# Nanobody design against a restriction endonuclease control protein

The target is a restriction endonuclease control protein from Bacilli.

Target sequence: MSDNKFIISIGKTIAHLRKVHNLSQEDLAELSDTHRTYLSEVEGGKRNPTITVLKKMVDSFDISMSSFFKMVEEKND

Starting nanobody, numbered sequentially along the chain: QWQLVESGGGLVQAGGSLRLSCTASGFTGRILTMAWYRQTAGNEREWVAFITRNGKALYAKSVKGRFTISRDNAKNTVYLQMNSLKPEDTAVYYCATVEQDPETGEVSLYWGQGTPVTVSS

This is the structural model for those sequences.
Amino acid sequence: MSDNKFIISIGKTIAHLRKVHNLSQEDLAELSDTHRTYLSEVEGGKRNPTITVLKKMVDSFDISMSSFFKMVEEKND
Amino acid sequence: QWQLVESGGGLVQAGGSLRLSCTASGFTGRILTMAWYRQTAGNEREWVAFITRNGKALYAKSVKGRFTISRDNAKNTVYLQMNSLKPEDTAVYYCATVEQDPETGEVSLYWGQGTPVTVSS
Repeated sequence: MSDNKFIISIGKTIAHLRKVHNLSQEDLAELSDTHRTYLSEVEGGKRNPTITVLKKMVDSFDISMSSFFKMVEEKND
Repeated sequence: QWQLVESGGGLVQAGGSLRLSCTASGFTGRILTMAWYRQTAGNEREWVAFITRNGKALYAKSVKGRFTISRDNAKNTVYLQMNSLKPEDTAVYYCATVEQDPETGEVSLYWGQGTPVTVSS
């Protein structure tokens, strides 16, 4: 899997989790202590977040990083 | 089988207070975030408040400063303390939770039946 495809899959997984929780991008940015524009770029696969920033986003959903990456790998199929 | 049971709704005068509660039971997966929504007749459900398992809360602008969400993880119960109530807060209030499937890790949103709140002038 290319780095570009991997980053896109991470973004799709974040967007999926956000939508299941009925949160706007602005809401998730507030929960994860990030900026809405940054989050939008992450969801769109246009930004490679640091591991620490990604963890803040994933923590907002109350899931582990291992569960998150399991979902990332499943969505690539 | 799973249940989300709301209580605490009723009739109150403007300026008054109510405390809603909702208990989740019978879920086989992990209870993640819990939330309150509300719905007036003829409109879509509106998000009100959201709380993570570690207690981080987020509120809709219309209720910020007046409502407080909290949870008791040992009881799988979420609370909504509603102060300084206005007639505009009149709605059916729904409890919601996100559950994580224990095998796949996938998440799903589940809804309670709702508890009516009426705020009179």

All structures and binding effects described here are computed predictions, not experimental measurements.

## Round 1: L32W

Binder L32, in CDR1, rests against target D62 and is changed to tryptophan. Predicted affinity is lower than for the starting design. The variant cannot be placed reliably on the target, so its contacts are unknown, but the indole may be too bulky here.

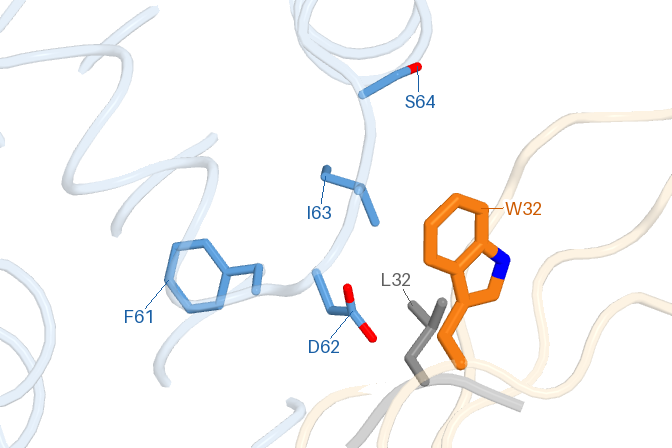
L32W near target F61, D62 and I63, with the old side chain gray, the new one orange and target residues blue. These views use one predicted model apiece and draw its polar contacts as dashes; the text goes by what most predictions agree on, which may be fewer bonds.

## Round 2: T52L

Leucine replaces T52, a CDR2 residue that also lies against target D62. The predicted effect is neutral, and the starting design stays. L52 keeps that contact, while binder T33 loses its hydrogen bond to target H21 and binder L58 leaves target D27. Extra hydrocarbon probably offers little beside an aspartate.

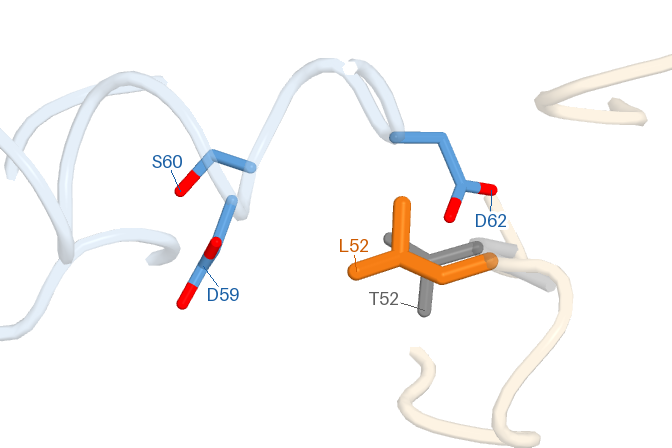
T52L with target D59, S60 and D62.

## Round 3: E103H

In CDR3, E103 hydrogen-bonds through its backbone to target K70 and is changed to histidine. Predicted affinity is about the same, so the change is dropped. The bond survives, as one made by the main chain can, and binder K56 gains a salt bridge to target D33. The charge at 103 appears dispensable.

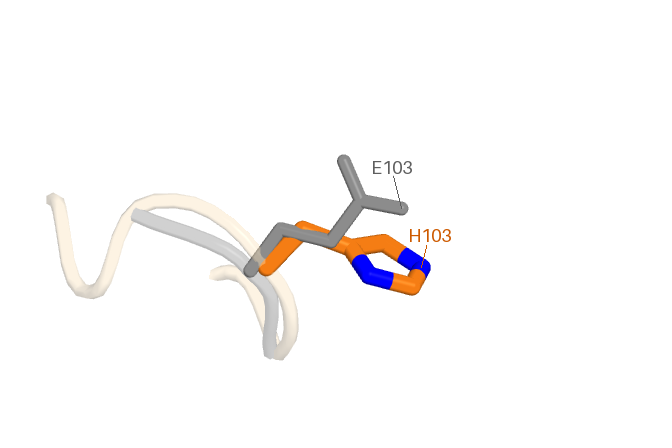
E103H, with no target residue near enough to show.

## Round 4: N54Y

CDR2 residue N54, which only grazes target D62, becomes tyrosine. This makes no real difference to predicted affinity and is not kept. Y54 is just as marginal a neighbor of D62, suggesting that the ring finds no new surface to cover.

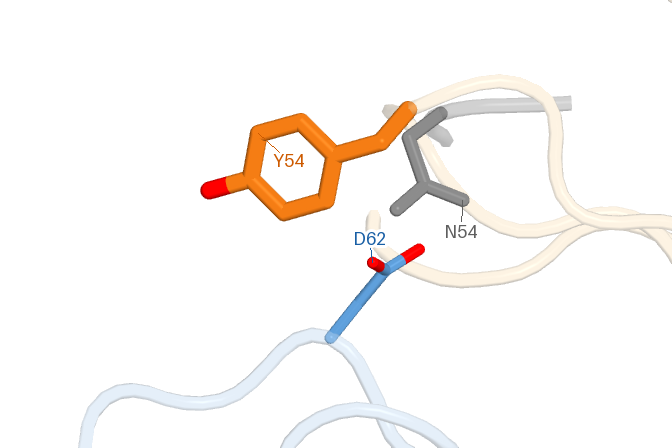
N54Y beside target D62.

## Round 5: R30G/Q100R

R30 in CDR1 makes faint contact with target D62, as Q100 in CDR3 does with target I63 and S67. They become glycine and arginine. The predicted effect is negative, and both are discarded. No dependable model of the complex emerges. Glycine might loosen CDR1 or arginine might crowd the interface, but the two cannot be separated.

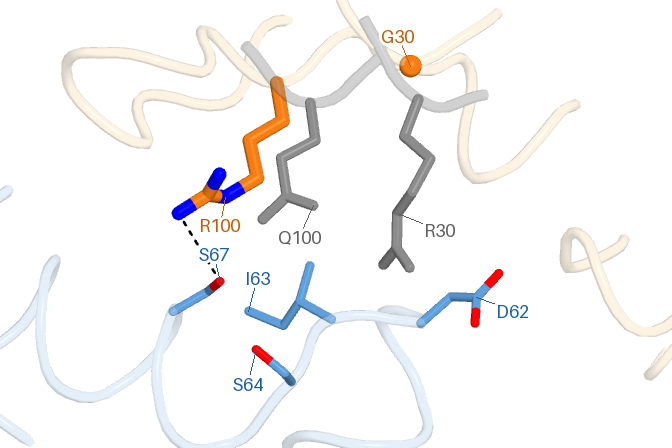
R30G/Q100R with target D62, I63, S64 and S67.

## Round 6: L32F/F50Y

Binder L32, against target D62, becomes phenylalanine. F50 in CDR2, which covers target H21, L23 and L31, becomes tyrosine. The pair lowers predicted affinity, leaving the starting design in place. The binding geometry is unresolved. A second aromatic substitution at 32 again hints at limited room, although a hydroxyl near the target's leucines could also be responsible.

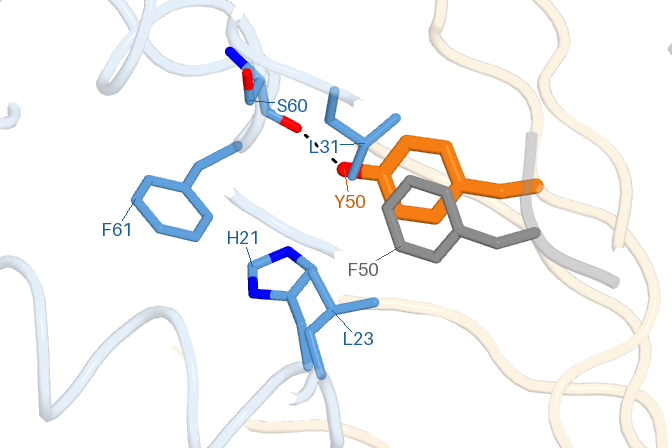
F50Y among target H21, L23, L31, S60 and F61.

## Round 7: T52I/E103D

Isoleucine replaces binder T52 next to target D62, and aspartate replaces binder E103, whose backbone bonds to target K70. Predicted affinity holds level, and neither is adopted. I52 brushes target D59, S60 and D62, while D103 retains the backbone bond. Both positions seem tolerant.

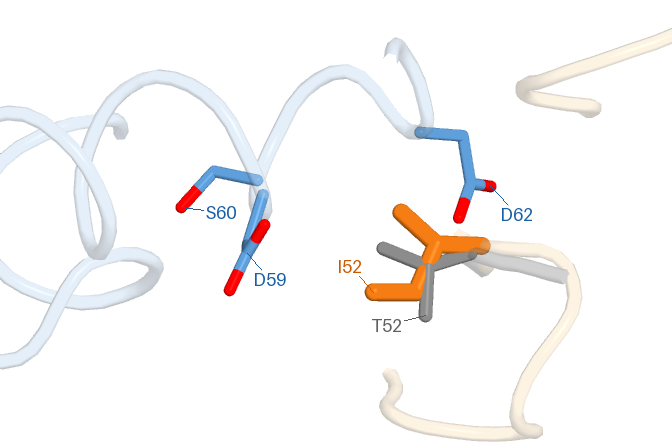
T52I near target D59, S60 and D62.

## Round 8: R30T

Binder R30, at the fringe of the interface by target D62, is shortened to threonine. The predicted effect is negligible, so R30 stays. T30 has no persistent target contact, and the bond from binder E103 to target K70 disappears. Neither interaction appears essential in this design.

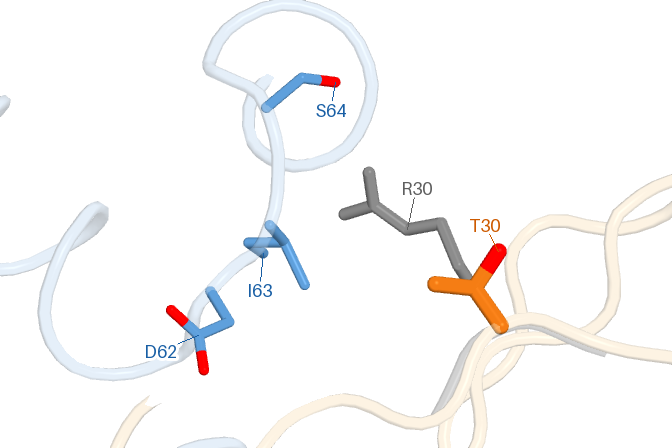
R30T with target D62, I63 and S64.

## Round 9: N54Y/V98I

Binder N54, loosely touching target D62, again becomes tyrosine, while V98 in CDR3, seated against target H21, becomes isoleucine. Predicted affinity is essentially unchanged, and the pair is set aside.

Both residues keep their partners. Binder T33 trades its contacts with H21 for a backbone hydrogen bond to D62. Binder W47 and L109 meet target L31 and H21 respectively, and binder K56 loses its bond to the L31 backbone. These gains and losses may cancel.

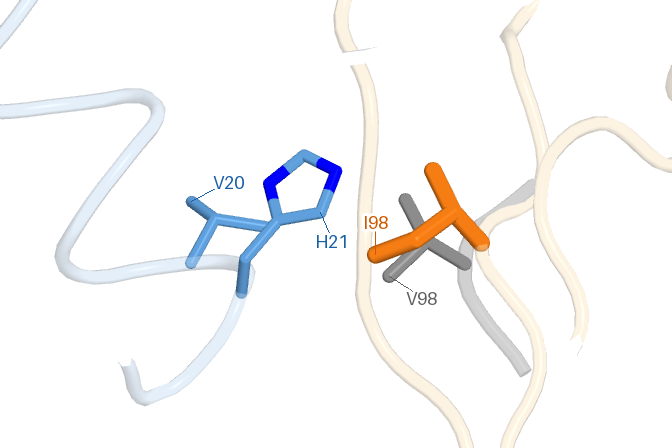
V98I beside target V20 and H21.

## Round 10: T52R

Arginine takes the place of binder T52, which contacts the acidic target D62. The predicted effect is neutral, and threonine is retained. R52 lies along target D59 and D62 and hydrogen-bonds to the D59 backbone, without forming a salt bridge. That gain may be offset as binder T33 leaves target H21 and binder K56 loses its bond to target L31.

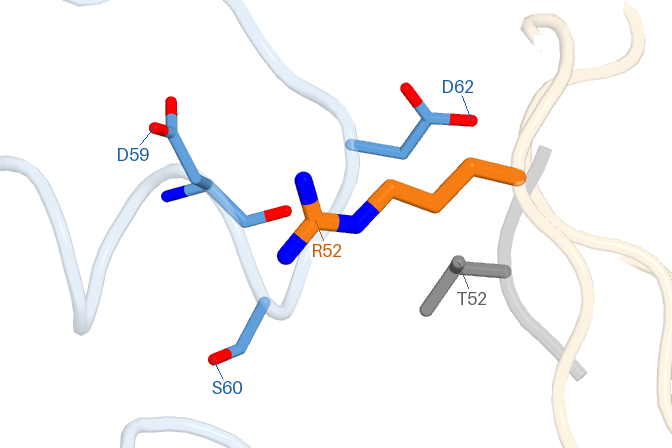
T52R with target D59, S60 and D62.

## Round 11: T52K/L109W

Binder T52, beside target D62, becomes lysine, and L109 in CDR3, which skims target V20 and N22, becomes tryptophan. Predicted affinity is lower, so both are dropped. The variant has no well-defined placement. Because position 52 tolerates arginine, the tryptophan is the likelier cause, though this round does not isolate it.

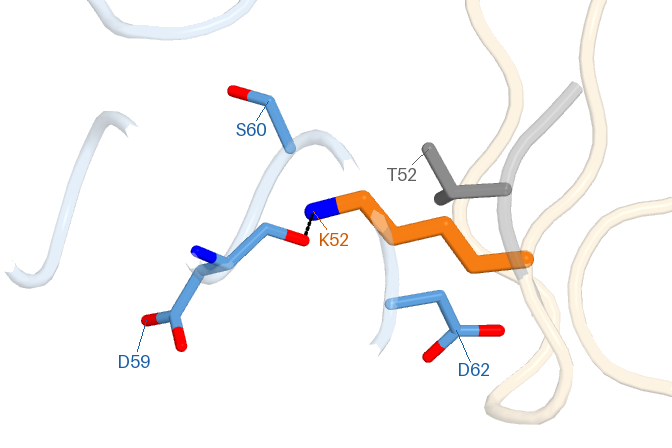
T52K near target D59, S60 and D62.

## Round 12: K56N

K56 in CDR2 leans on target L31 and hydrogen-bonds to its backbone. With asparagine there, predicted affinity is much the same, and the starting design remains the best design so far.

N56 makes no lasting target contact. Binder F50 shifts from target L23 to S60, binder L109 reaches target H21, and binder L58 and E103 lose their links to target D27 and K70. The interface seems able to adjust to the missing lysine.

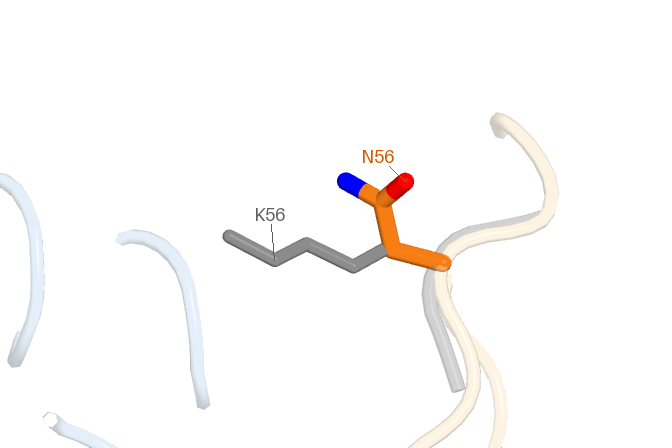
K56N, with the old binder overlaid on the new pose and no target residue close enough to show.

## Round 13: T52I/S108T

Binder T52, against target D62, becomes isoleucine, and S108 in CDR3, in glancing contact with target V20, becomes threonine. The predicted effect is again neutral, and neither is carried forward. I52 rests on D62 and T108 still only grazes V20, so the added carbon probably buries little.

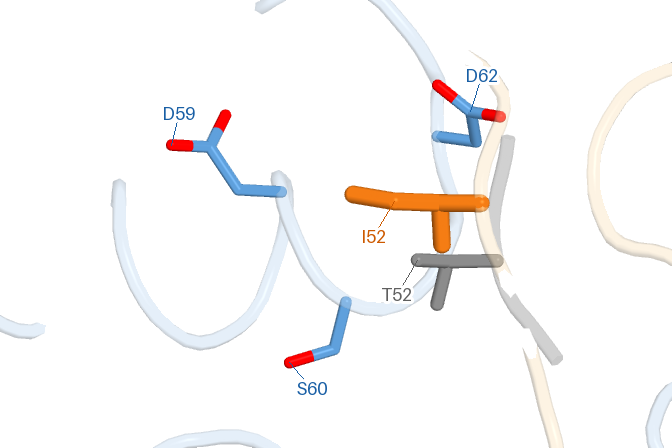
T52I beside target D59, S60 and D62.

## Round 14: T104L

T104 in CDR3 lightly touches target K70 and E74 and is changed to leucine. Predicted affinity is much higher, making T104L the best design so far.

L104 itself only brushes E74. Elsewhere, binder T33 gains a backbone hydrogen bond to target D62, and binder F50 loses contact with target H21. These contacts do not explain so large a gain. Leucine may favor a CDR3 conformation that seats the binder better.

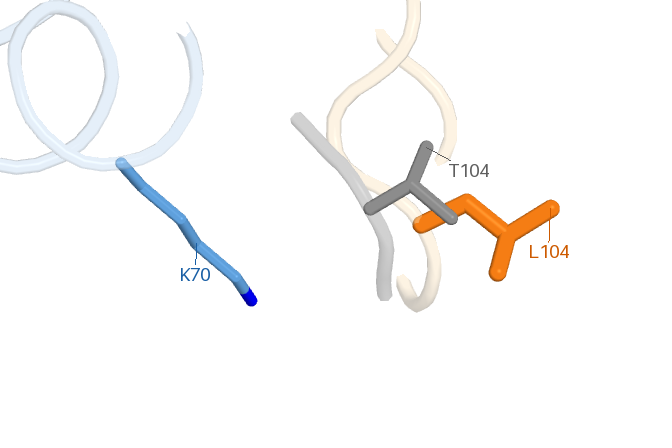
T104L near target K70.

## Round 15: F50L/R53K

In the T104L design, binder F50 covers target L23 and L31, while R53 in CDR2 lies against target D62 and bonds to it through the main chain. They become leucine and lysine. The predicted effect is negative, and the pair is rejected.

Both replacements keep those contacts. Binder T33 and framework Y37 gain hydrogen bonds to D62 and the target H21 backbone respectively, but T33 loses its packing against target F61 and D62, and binder V98 leaves target V20. Looser packing may outweigh the new bonds, with either change responsible.

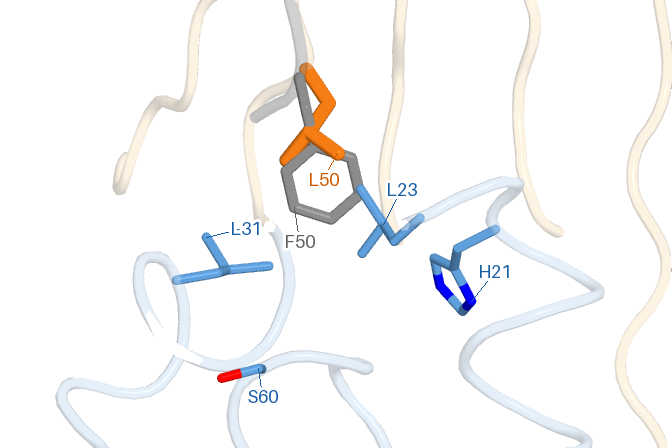
F50L among target H21, L23, L31 and S60.

## Round 16: L109R

Binder L109, in only slight contact with target V20 and N22, becomes arginine. Predicted affinity is higher, and T104L/L109R is now the best design so far.

R109 hydrogen-bonds to the V20 backbone and lies against N22, while binder L32 gains contact with target H21. A long, flexible hydrogen-bond donor probably suits this polar spot at the end of a target helix better than a hydrophobic side chain does.

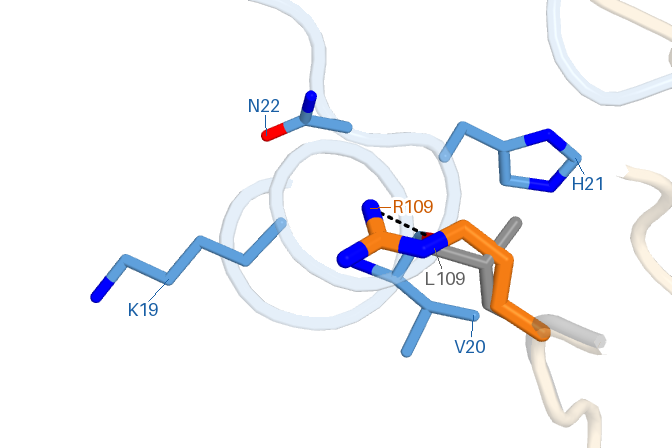
L109R with target K19, V20, H21 and N22.

## Round 17: G105E/V107P

In CDR3, G105 just reaches target M71, and V107 sits on target L17 and V20. They become glutamate and proline. The predicted effect is positive, and both join the best design so far.

E105 hydrogen-bonds to target S67. P107 keeps L17 and V20 and adds M71, and binder E106 recovers the hydrogen bond to target H16 seen in the starting design. Proline may stiffen the loop over this hydrophobic patch, but neither change can be credited alone.

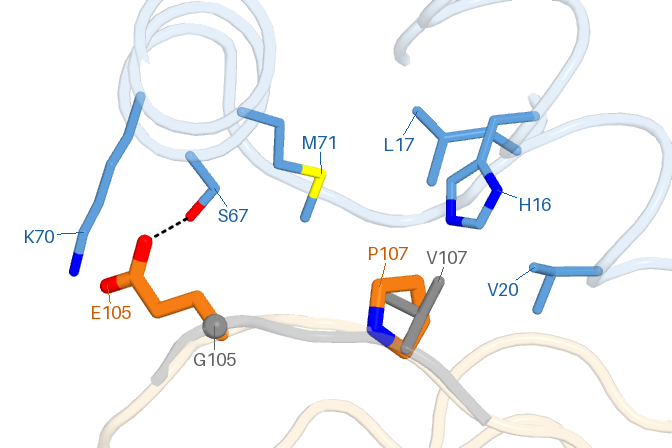
G105E/V107P with target H16, L17, V20, S67 and M71.

## Round 18: V98D/E106Q

Binder V98, nestled against target V20 and H21, becomes aspartate. Binder E106, which rests on and hydrogen-bonds to target H16 and forms a salt bridge with target K75, becomes glutamine. Predicted affinity is far lower, and both are discarded.

No trustworthy arrangement of the complex is found. Burying a charge at 98 and removing the charge that pairs with K75 are both plausible costs.

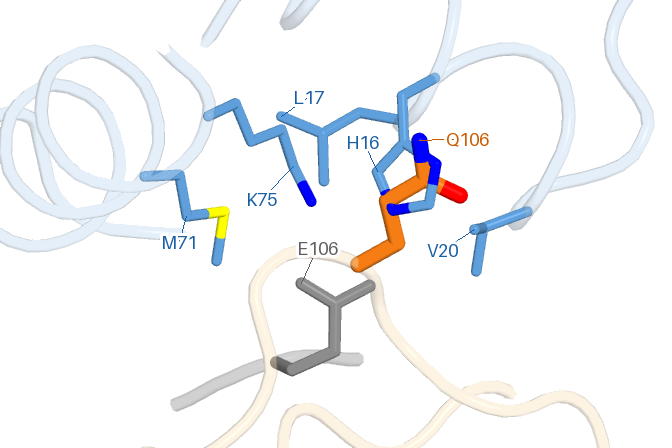
E106Q overlaid on the earlier design's pose, with target H16, L17, V20, M71 and K75.

## Round 19: V98T

Threonine replaces binder V98, keeping its shape against target V20 and H21 but exchanging a methyl for a hydroxyl. The predicted effect is strongly negative, so valine stays.

T98 still meets H21 but loses V20. New packing of binder Y37 against target N22 and binder R109 against H21 does not compensate. The site probably needs a nonpolar side chain, which also fits the tolerated isoleucine and the loss in the round containing aspartate.

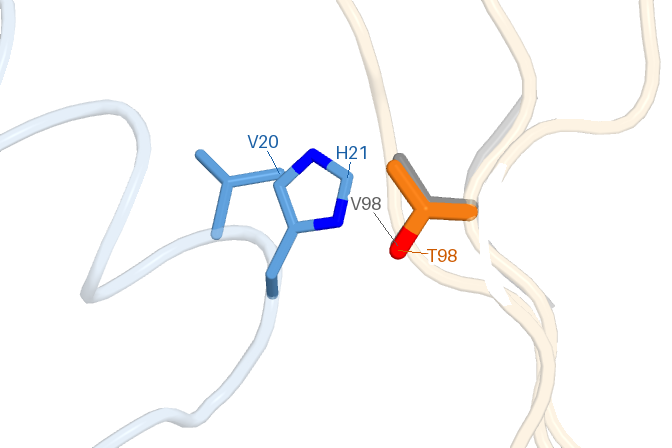
V98T beside target V20 and H21.

## Final design: T104L/G105E/V107P/L109R

The best design overall carries four changes, all in CDR3. Its predicted affinity is much higher than the starting design's, and its interface is modelled with confidence.

Final sequence: QWQLVESGGGLVQAGGSLRLSCTASGFTGRILTMAWYRQTAGNEREWVAFITRNGKALYAKSVKGRFTISRDNAKNTVYLQMNSLKPEDTAVYYCATVEQDPELEEPSRYWGQGTPVTVSS

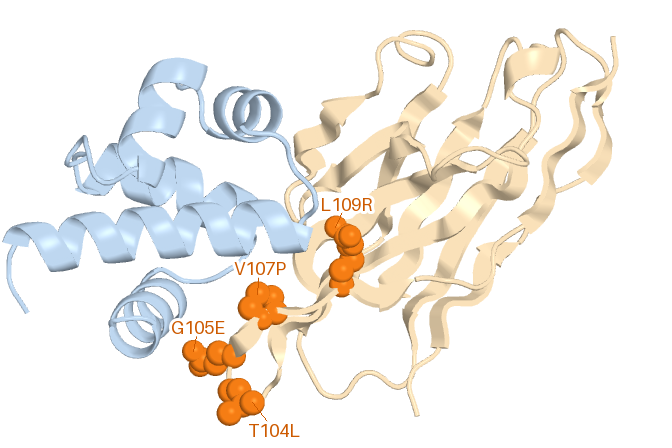
The final complex, with the target pale blue, the binder pale orange and the side chains of T104L/G105E/V107P/L109R as orange spheres.

## What this target wants from a binder

The predictions favor a CDR3 that covers target L17, V20, H21 and M71 with compact nonpolar side chains, here V98 and P107. Polar binder residues surround that patch: E105 and Q100 bond to target S67, E106 pairs with target H16 and K75, and R109 reaches the V20 backbone. Leucine at binder position 104 brings the largest predicted gain, although its contacts do not show why.

In the other loops, binder L32 and T33 span target H21 and D62, and the backbones of binder T33 and R53 bond to D62. Binder F50 and L58 supply hydrophobic surface around target L31, and framework Y37 bonds to target N22.

The changes tried at binder positions 52, 54, 56, 103 and 108 offer no predicted gain, even a positive charge at 52 beside the target's aspartates. The clearest things to avoid are polarity at 98 and tryptophan at 32. Replacing F50, R53, Q100 or E106, or placing tryptophan at 109, also accompanies lower predicted affinity, but only in paired changes, so those warnings are less certain.